# Designing a minibinder for CheW

The target is the bacterial chemotaxis protein CheW.

Target sequence: MDPSAVGEQILQLVSFTLEKEEYAVDILKVQEINRITEITKVPNAPDYVEGVINLRGKVIPVIHLRKKFGLYHKDSDDSSRIIIMDINGITYGIIVDSVSEVLRIPAGTVEPAPPMAATMSSRFIQGIAKLENRLIILIDIDKLIGEAV

Starting binder sequence: RPEYKKVKVSKEKVERVFEAYNALLRRLDEDADSFSFEDVSDILGDDDDGDEDYYPYAYYRDYYGNNYLYYRRRR

This is the structural model for those sequences.
């Protein structure tokens, strides 16, 4: 996105689900989206670090986002995806329950997170996008993952 | 060669780009193992901006209603 542009800013997001909630990240952070592949466990890693995968010869750490959020564990199923992201200059795989779609959302529709969400770490929530009858939680993935490693 | 370029496009072109992104996601649900945003050109095929070194990755609309796509250079 050209930061010097004048006009209505349109956010471009990849939306995904965790449990019953919809989240989204900046499309510019996303390199590719893969089906779940075999993940090699890493000893003594934090619980939310699922392990590593070999992506075309490159070893990529894989974060299970449900566990990072403290949600109940659910085994991956056919809908589960690994989102390959560039986060603070490092490539990560992020496991989510499903990937919904690529969205365009006017920046003006994004509102601050409600105060009742304070028990979650709100420092990585950029805001809430309202899209018709959907609420989409926008995540600053750099902040979220930067604390993990 | 610039890393990024901004191209004025029709609203219909923007819609086709986003439909193509979502078509790639649907292929991932069906028979594909992975989806990359560079693959959007495979869906668009015959109506890309003709620069094979670039792919669309962002969209902007100005005050006048003009639509622009930002293209990123392929690796």
């Amino acid at each position: 996105m050209d930061p010097s542009a004048v006009g209505e800013q349109i956010l471009q997001l990849v939306s995904f689900t965790l449990e019953k909630e919809e989240y989204a990240v900046d499309i510019l952070k996303v390199q590719e989206i893969n089906r779940i592949t075999e993940i090699t466990k890493v000893p003594n890693a934090p619980d939310y670090v699922e392990g590593v995968i070999n992506l075309r010869g490159k070893v990529i750490p894989v974060i299970h986002l449900r566990k990072k959020f403290g949600l109940y564990h659910k085994d991956s199923d056919d809908s589960s995806r690994i989102i390959i992201m560039d986060i603070n200059g490092i490539t990560y795989g992020i496991i989510v329950d499903s990937v919904s779609e690529v969205l365009r959302i006017p920046a003006g529709t994004v509102e601050p997170a409600p105060p009742m969400a304070a028990t979650m770490s709100s420092r990585f929530i950029q805001g809430i996008a309202k899209l018709e009858n959907r609420l989409i939680i926008l995540i600053d993935i750099d902040k979220l993952i930067g604390e993990a490693v | 060669r610039p890393e990024y370029k901004k191209v004025k496009v029709s609203k219909e072109k923007v819609e086709r780009v986003f439909e193509a992104y979502n078509a790639l996601l649907r292929r991932l649900d069906e028979d594909a193992d992975s989806f990359s945003f560079e693959d959007v050109s495979d869906i668009l095929g015959d109506d890309d901006d003709g620069d094979e070194d670039y792919y669309p990755y962002a969209y902007y609309r100005d005050y006048y209603g003009n639509n622009y796509l930002y293209y990123r250079r392929r690796r």

All structures and outcomes here come from comparing computed predictions, not from measurements.

## The third strand and its surroundings

The first variant, Tyr59Asn, is predicted to be a worse binder than the starting design, our initial baseline. In the binder's third strand, Tyr59 lies against target Ile10, Gln12 and Arg104, and its backbone hydrogen-bonds to Gln12. The variant has no reliable bound structure, so it is unclear whether removing the ring or introducing the amide is responsible.

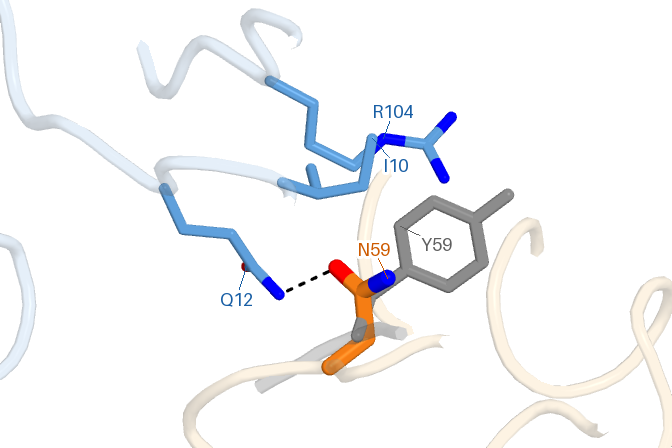
Tyr59Asn, with the old side chain in gray, the new one in orange, and target Ile10, Gln12 and Arg104 in blue. The close-ups each come from a single predicted structure, whose polar contacts are dashed; the text counts only contacts that most of the models share.

If Phe18Tyr/Tyr57Phe is applied to the baseline, binding is expected to stay flat. In the first helix, Tyr18 keeps the phenylalanine's contacts with target Gln12, Val102 and Arg104 and adds a hydrogen bond to Gln12. Phe57 rests on target Leu28, as the tyrosine does. Both swaps preserve an aromatic ring, and neither is kept.

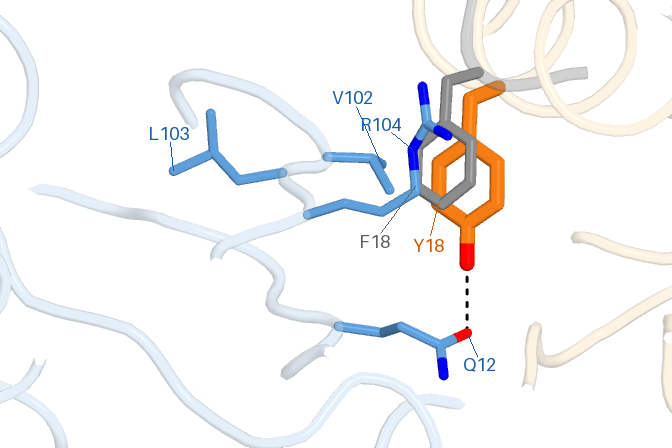
Phe18Tyr beside target Gln12, Val102, Leu103 and Arg104.

The Tyr63Glu variant seems, in the prediction, to bind less strongly than the baseline. Tyr63 sits in a binder loop and touches target Val6. A charged glutamate is plausibly a poor partner for valine, although the variant cannot be placed with confidence.

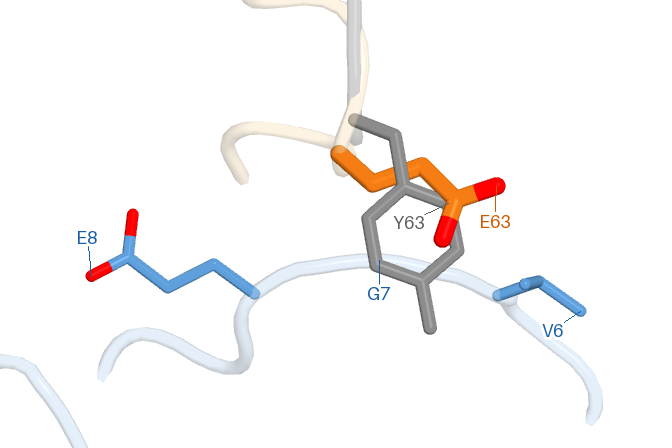
Tyr63Glu laid onto the earlier design's pose, near target Val6, Gly7 and Glu8.

## The first helix and second strand

Relative to the baseline, Leu28Arg weakens the modelled association. The binder's Leu28, late in the first helix, nestles against target Ile33 and Arg81, while its backbone bonds to target Arg35. No dependable pose emerges, but a positive charge near two target arginines is a likely liability.

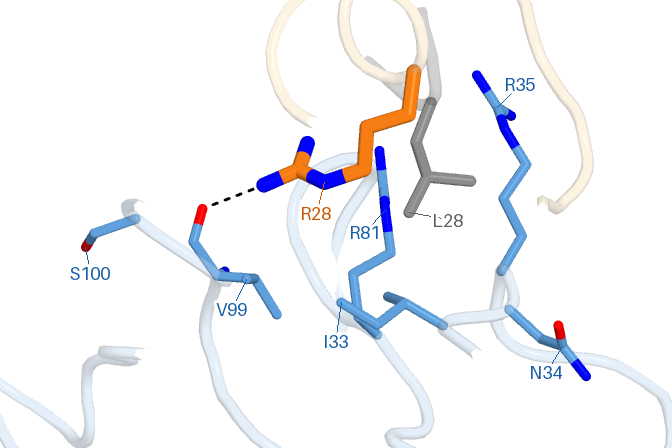
Leu28Arg near target Ile33, Arg35 and Arg81.

Phe18Arg is also predicted to give a worse binder. It removes the ring that lies across target Gln12, Val102 and Arg104. The new geometry is uncertain, so we can only infer that arginine covers the valine poorly or is repelled by Arg104.

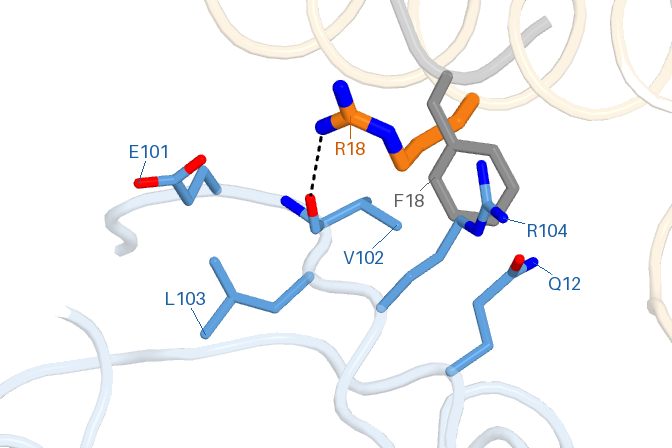
Phe18Arg with target Gln12, Val102 and Arg104.

With Asn22Phe, computed binding drops sharply. The binder's Asn22 reaches from the first helix to hydrogen-bond with the backbone of target Val102. A phenyl ring cannot make that bond, which may explain why the variant finds no convincing fit.

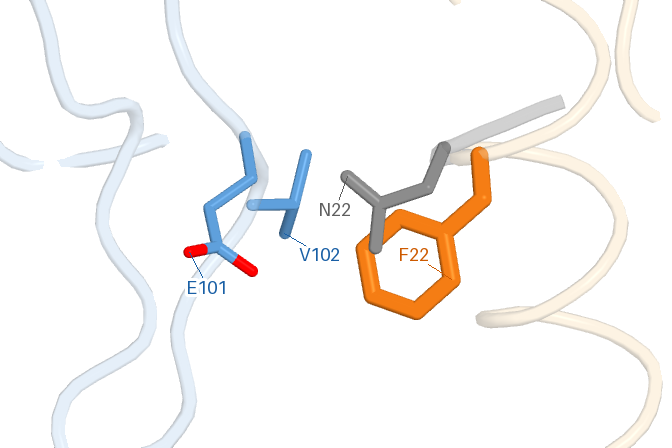
Asn22Phe beside target Glu101 and Val102.

The Asn22Val/Ser36Asn variant appears in the model to bind far less strongly than the baseline, and its placement is unreliable. Valine lacks the amide that bonds to target Val102, while Ser36, in the binder's second strand, only grazes target Gln31 and Glu32. Position 22 is the natural suspect, but the two effects cannot be separated.

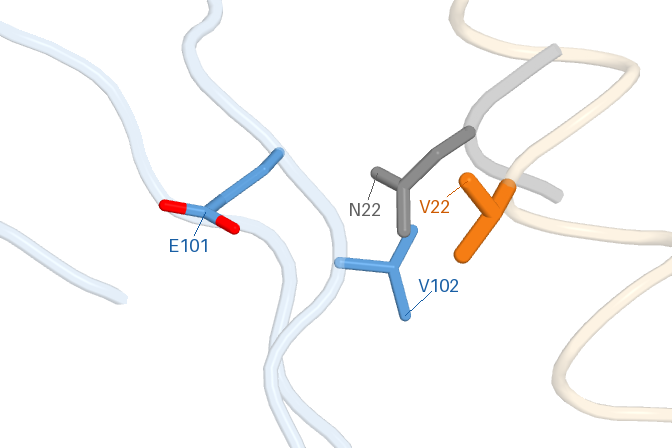
Asn22Val beside target Glu101 and Val102.

Compared with the baseline, Tyr21Gln strengthens the predicted association. Tyr21, in the first helix, contacts target Ile27 and Val102, whereas glutamine touches only Val102. Elsewhere, binder Tyr4 gains packing against target Leu28, binder Arg72 bonds to that residue's backbone, and binder Phe18 trades target Gln12 for Leu103. Binder Leu25 and Glu30 lose their respective contacts with target Val99 and Arg35. The slimmer side chain may let the whole binder settle differently. This variant becomes the baseline.

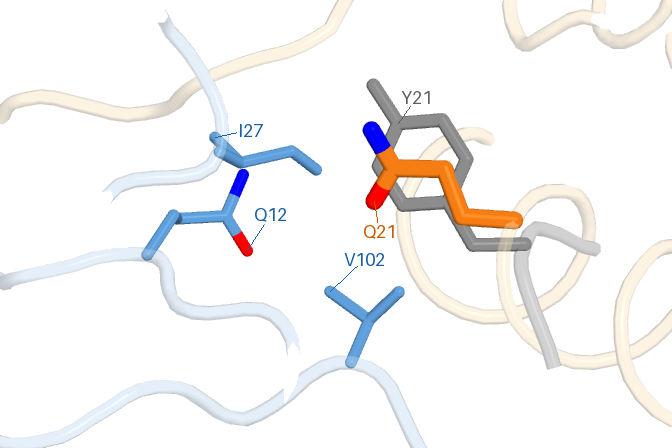
Tyr21Gln among target Gln12, Ile27 and Val102.

Ala32Asp/Ser36Phe probably makes a worse binder, according to the prediction. The backbone hydrogen bond from the binder's loop residue 32 to target Arg35 disappears, while Phe36 gains packing against target Glu32 and Arg56. Among other shifts, binder Arg75 loses its salt bridge to target Asp86. The added packing apparently fails to offset the losses, though neither swap can be blamed alone.

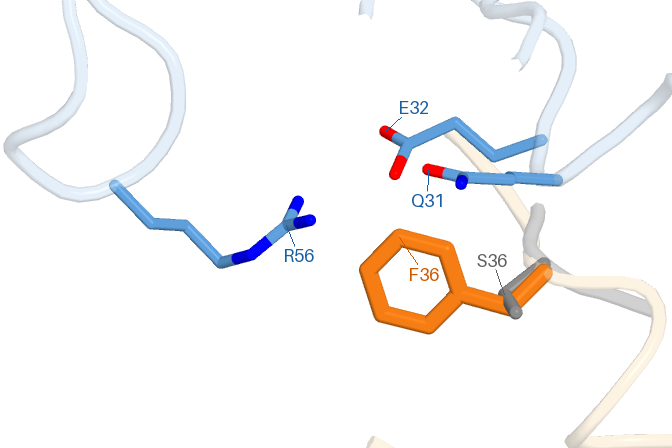
Ser36Phe with target Gln31, Glu32 and Arg56.

If Asn22Ile is introduced, binding is expected to fall. Asparagine both packs against target Val102 and bonds to its backbone, but isoleucine scarcely reaches it. The salt bridge from binder Arg75 to target Asp86 also goes. Together with the phenylalanine and valine variants, this suggests that hydrophobic bulk cannot replace the hydrogen bond.

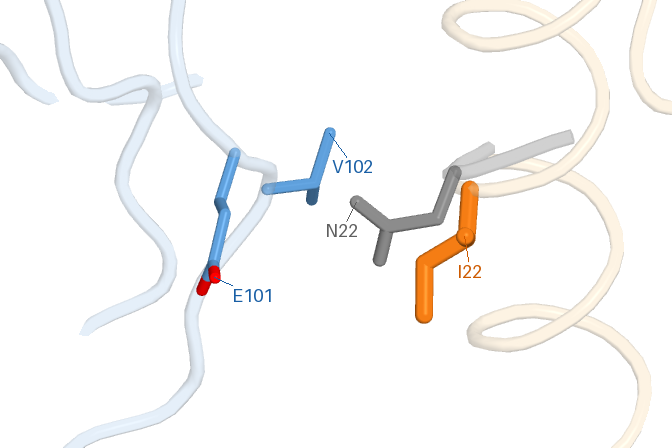
Asn22Ile next to target Glu101 and Val102.

The modelled Leu25Val/Phe35Trp variant seems to bind more weakly than the baseline. Shortening the binder's helical Leu25 leaves only a glancing contact with target Glu101. In the second strand, Trp35 retains backbone pairing with target Ile33 but loses the phenylalanine's packing there. Binder Tyr4 also leaves target Leu28. Either swap could account for the decline.

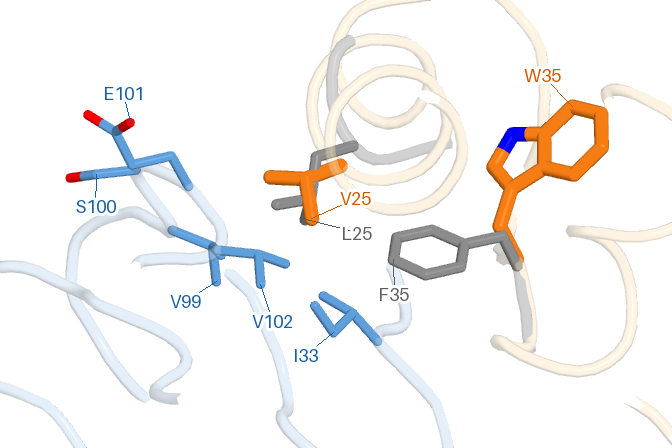
Leu25Val/Phe35Trp with target Ile33 and Val99 through Val102.

## The patch around target Ile27

Relative to the baseline, Tyr57Leu greatly strengthens the computed association. In the binder's third strand, tyrosine touches target Leu28 alone, whereas leucine reaches both Ile27 and Leu28 and makes a backbone hydrogen bond to target Gln12. Binder Leu25 regains target Val99, although binder Tyr60 and Arg61 lose contacts with target Gly7 and Glu8. A branched aliphatic side chain may fit this hydrophobic patch better than a flat ring. The swap joins Tyr21Gln in the baseline.

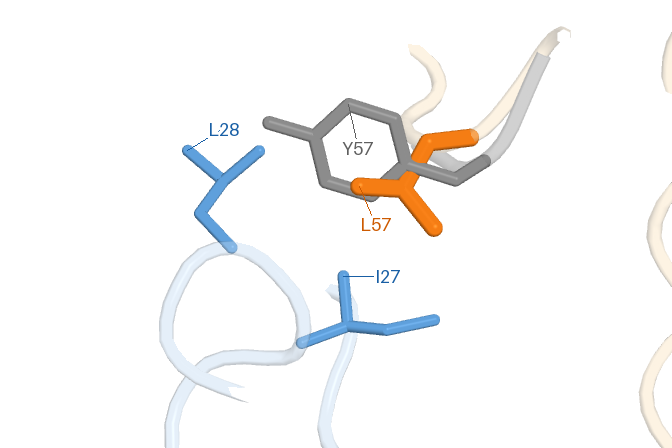
Tyr57Leu against target Ile27 and Leu28.

Phe37Glu is predicted to yield a far worse binder. Phe37, in the binder's second helix, sits among target Val14, Ile27, Val30 and Val102. Glutamate keeps the backbone pairing with target Gln31 and touches Ile27 and Gln31, but loses all three valines, and several contacts elsewhere go too. Placing a carboxylate in this nonpolar cluster probably sacrifices both packing and solvation.

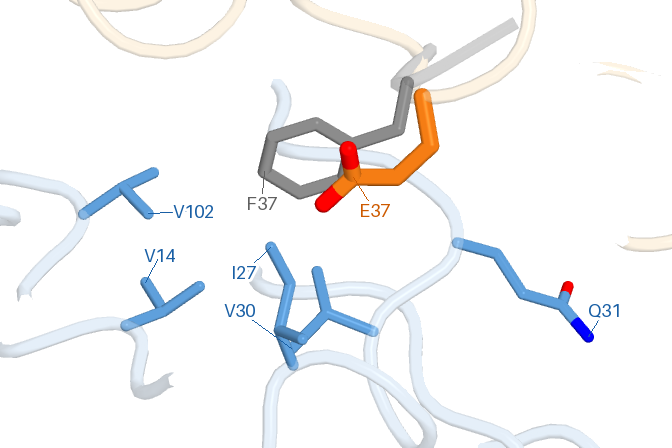
Phe37Glu among target Val14, Ile27, Val30, Gln31 and Val102.

## Along the target's strands

With Phe18Trp, predicted binding stays level, and the baseline stands. The binder's new indole retains packing against target Val102 and Arg104, gives up Leu103, and hydrogen-bonds to the Val102 backbone. As in the tyrosine variant, another aromatic ring is tolerated, but an extra hydrogen bond brings no evident gain.

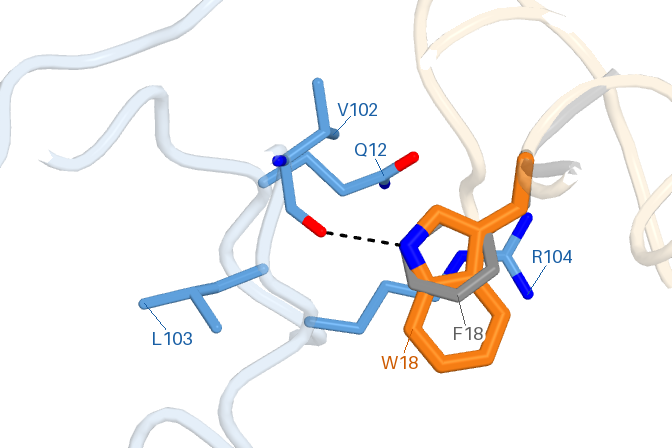
Phe18Trp beside target Gln12, Val102, Leu103 and Arg104.

The Asp31Gly/Phe35Ile variant appears, by computation, to bind more strongly than the baseline. Binder loop residue 31 only brushes target Arg35 before and after, and the binder's Ile35 keeps both backbone pairing and packing with target Ile33. Binder Asp29 and Tyr63 lose contacts with target Arg35 and Gly7, so the contacts do not explain the gain. Glycine may ease the loop's turn, or isoleucine may favor the strand. Both swaps enter the baseline together.

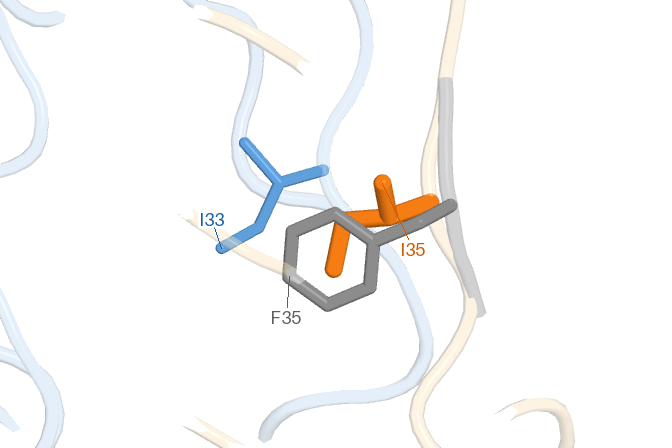
Phe35Ile against target Ile33.

Against this baseline, Leu25Ile leaves the modelled association about the same and is not adopted. Isoleucine keeps the binder helix in contact with target Val99 and Glu101 and adds target Ile33. The two isomers seem to fill the space comparably.

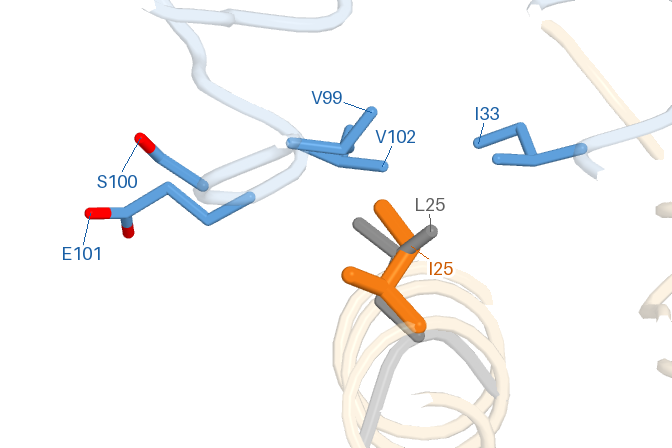
Leu25Ile with target Ile33, Val99 and Glu101.

Ser34Gly is predicted to be a neutral change and is set aside. Serine in the binder's second strand leans on target Asn34, while glycine hardly meets target Ile33 or Asn34. That small side-chain contact probably contributes little.

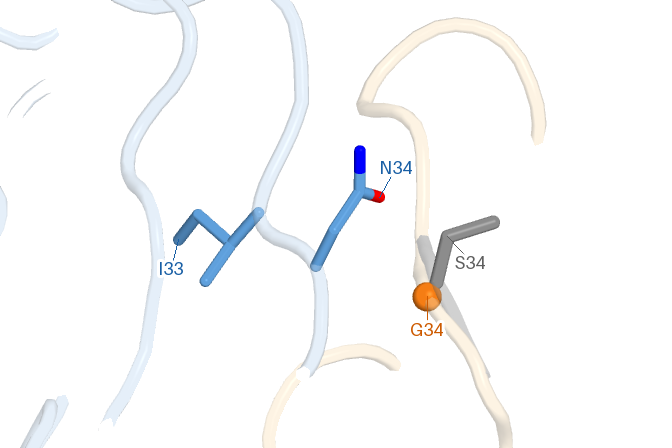
Ser34Gly opposite target Ile33 and Asn34.

If Tyr59Ala is applied, binding is expected to hold steady, so the baseline is unchanged. Binder residue 59 loses its packing with target Ile10 but gains a backbone hydrogen bond to target Gln12, and binder Tyr63 picks up target Val6. The ring seems dispensable here. The earlier Tyr59Asn result may therefore reflect asparagine itself or the different baseline.

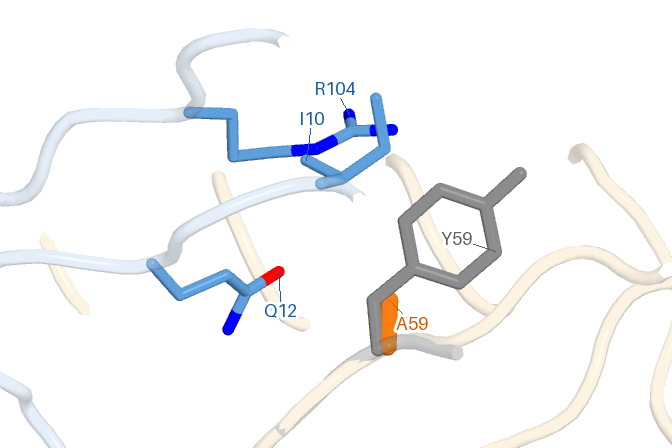
Tyr59Ala near target Ile10, Gln12 and Arg104.

The Leu25Met/Asp33Glu variant seems, in the model, to bind about as strongly as the baseline and is not retained. Met25 adds target Ile33 and Val102 to the leucine's contacts with Val99 and Glu101. The binder's loop residue 33 still pairs with target Arg35 through backbone atoms, which either acid can supply.

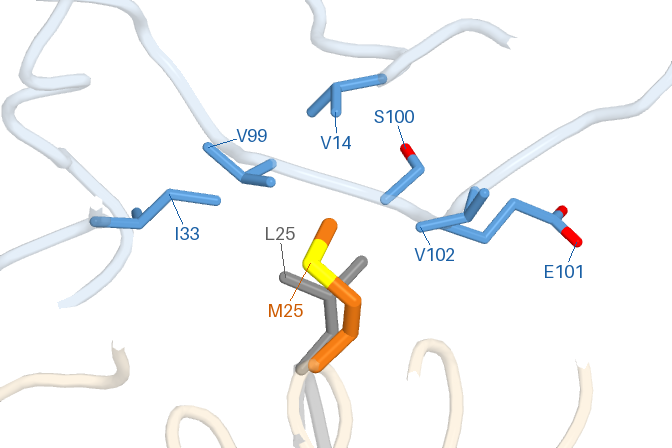
Leu25Met among target Ile33, Val99, Glu101 and Val102.

## The whole interface

The best design carries Tyr21Gln/Asp31Gly/Phe35Ile/Tyr57Leu and is predicted to bind far better than the start, with a confidently modelled interface.

Final binder sequence: RPEYKKVKVSKEKVERVFEAQNALLRRLDEGADSISFEDVSDILGDDDDGDEDYYPLAYYRDYYGNNYLYYRRRR

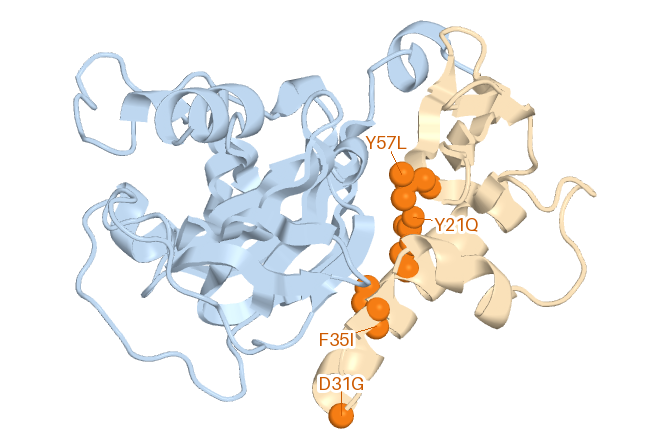
The final complex, with CheW in pale blue, the binder in pale orange, and side chains that differ from the start as orange spheres.

The predictions favor a binder that covers CheW's hydrophobic patches: Phe37 among target Val14, Ile27, Val30 and Val102, Leu57 against target Ile27 and Leu28, and binder Leu28 against target Ile33. Along the binder's first helix, they favor an aromatic ring at 18, glutamine over tyrosine at 21, asparagine at 22 to bond with the target's Val102 backbone, and leucine or a similarly sized nonpolar residue at 25. Binder residues 33, 35 and 37 pair with the backbone of target Arg35, Ile33 and Gln31, and binder Gly31 and Ile35 are supported only as a combination.

The predictions argue against arginine at binder positions 18 and 28, glutamate at 37 and 63, asparagine at 59, and hydrophobic replacements for Asn22.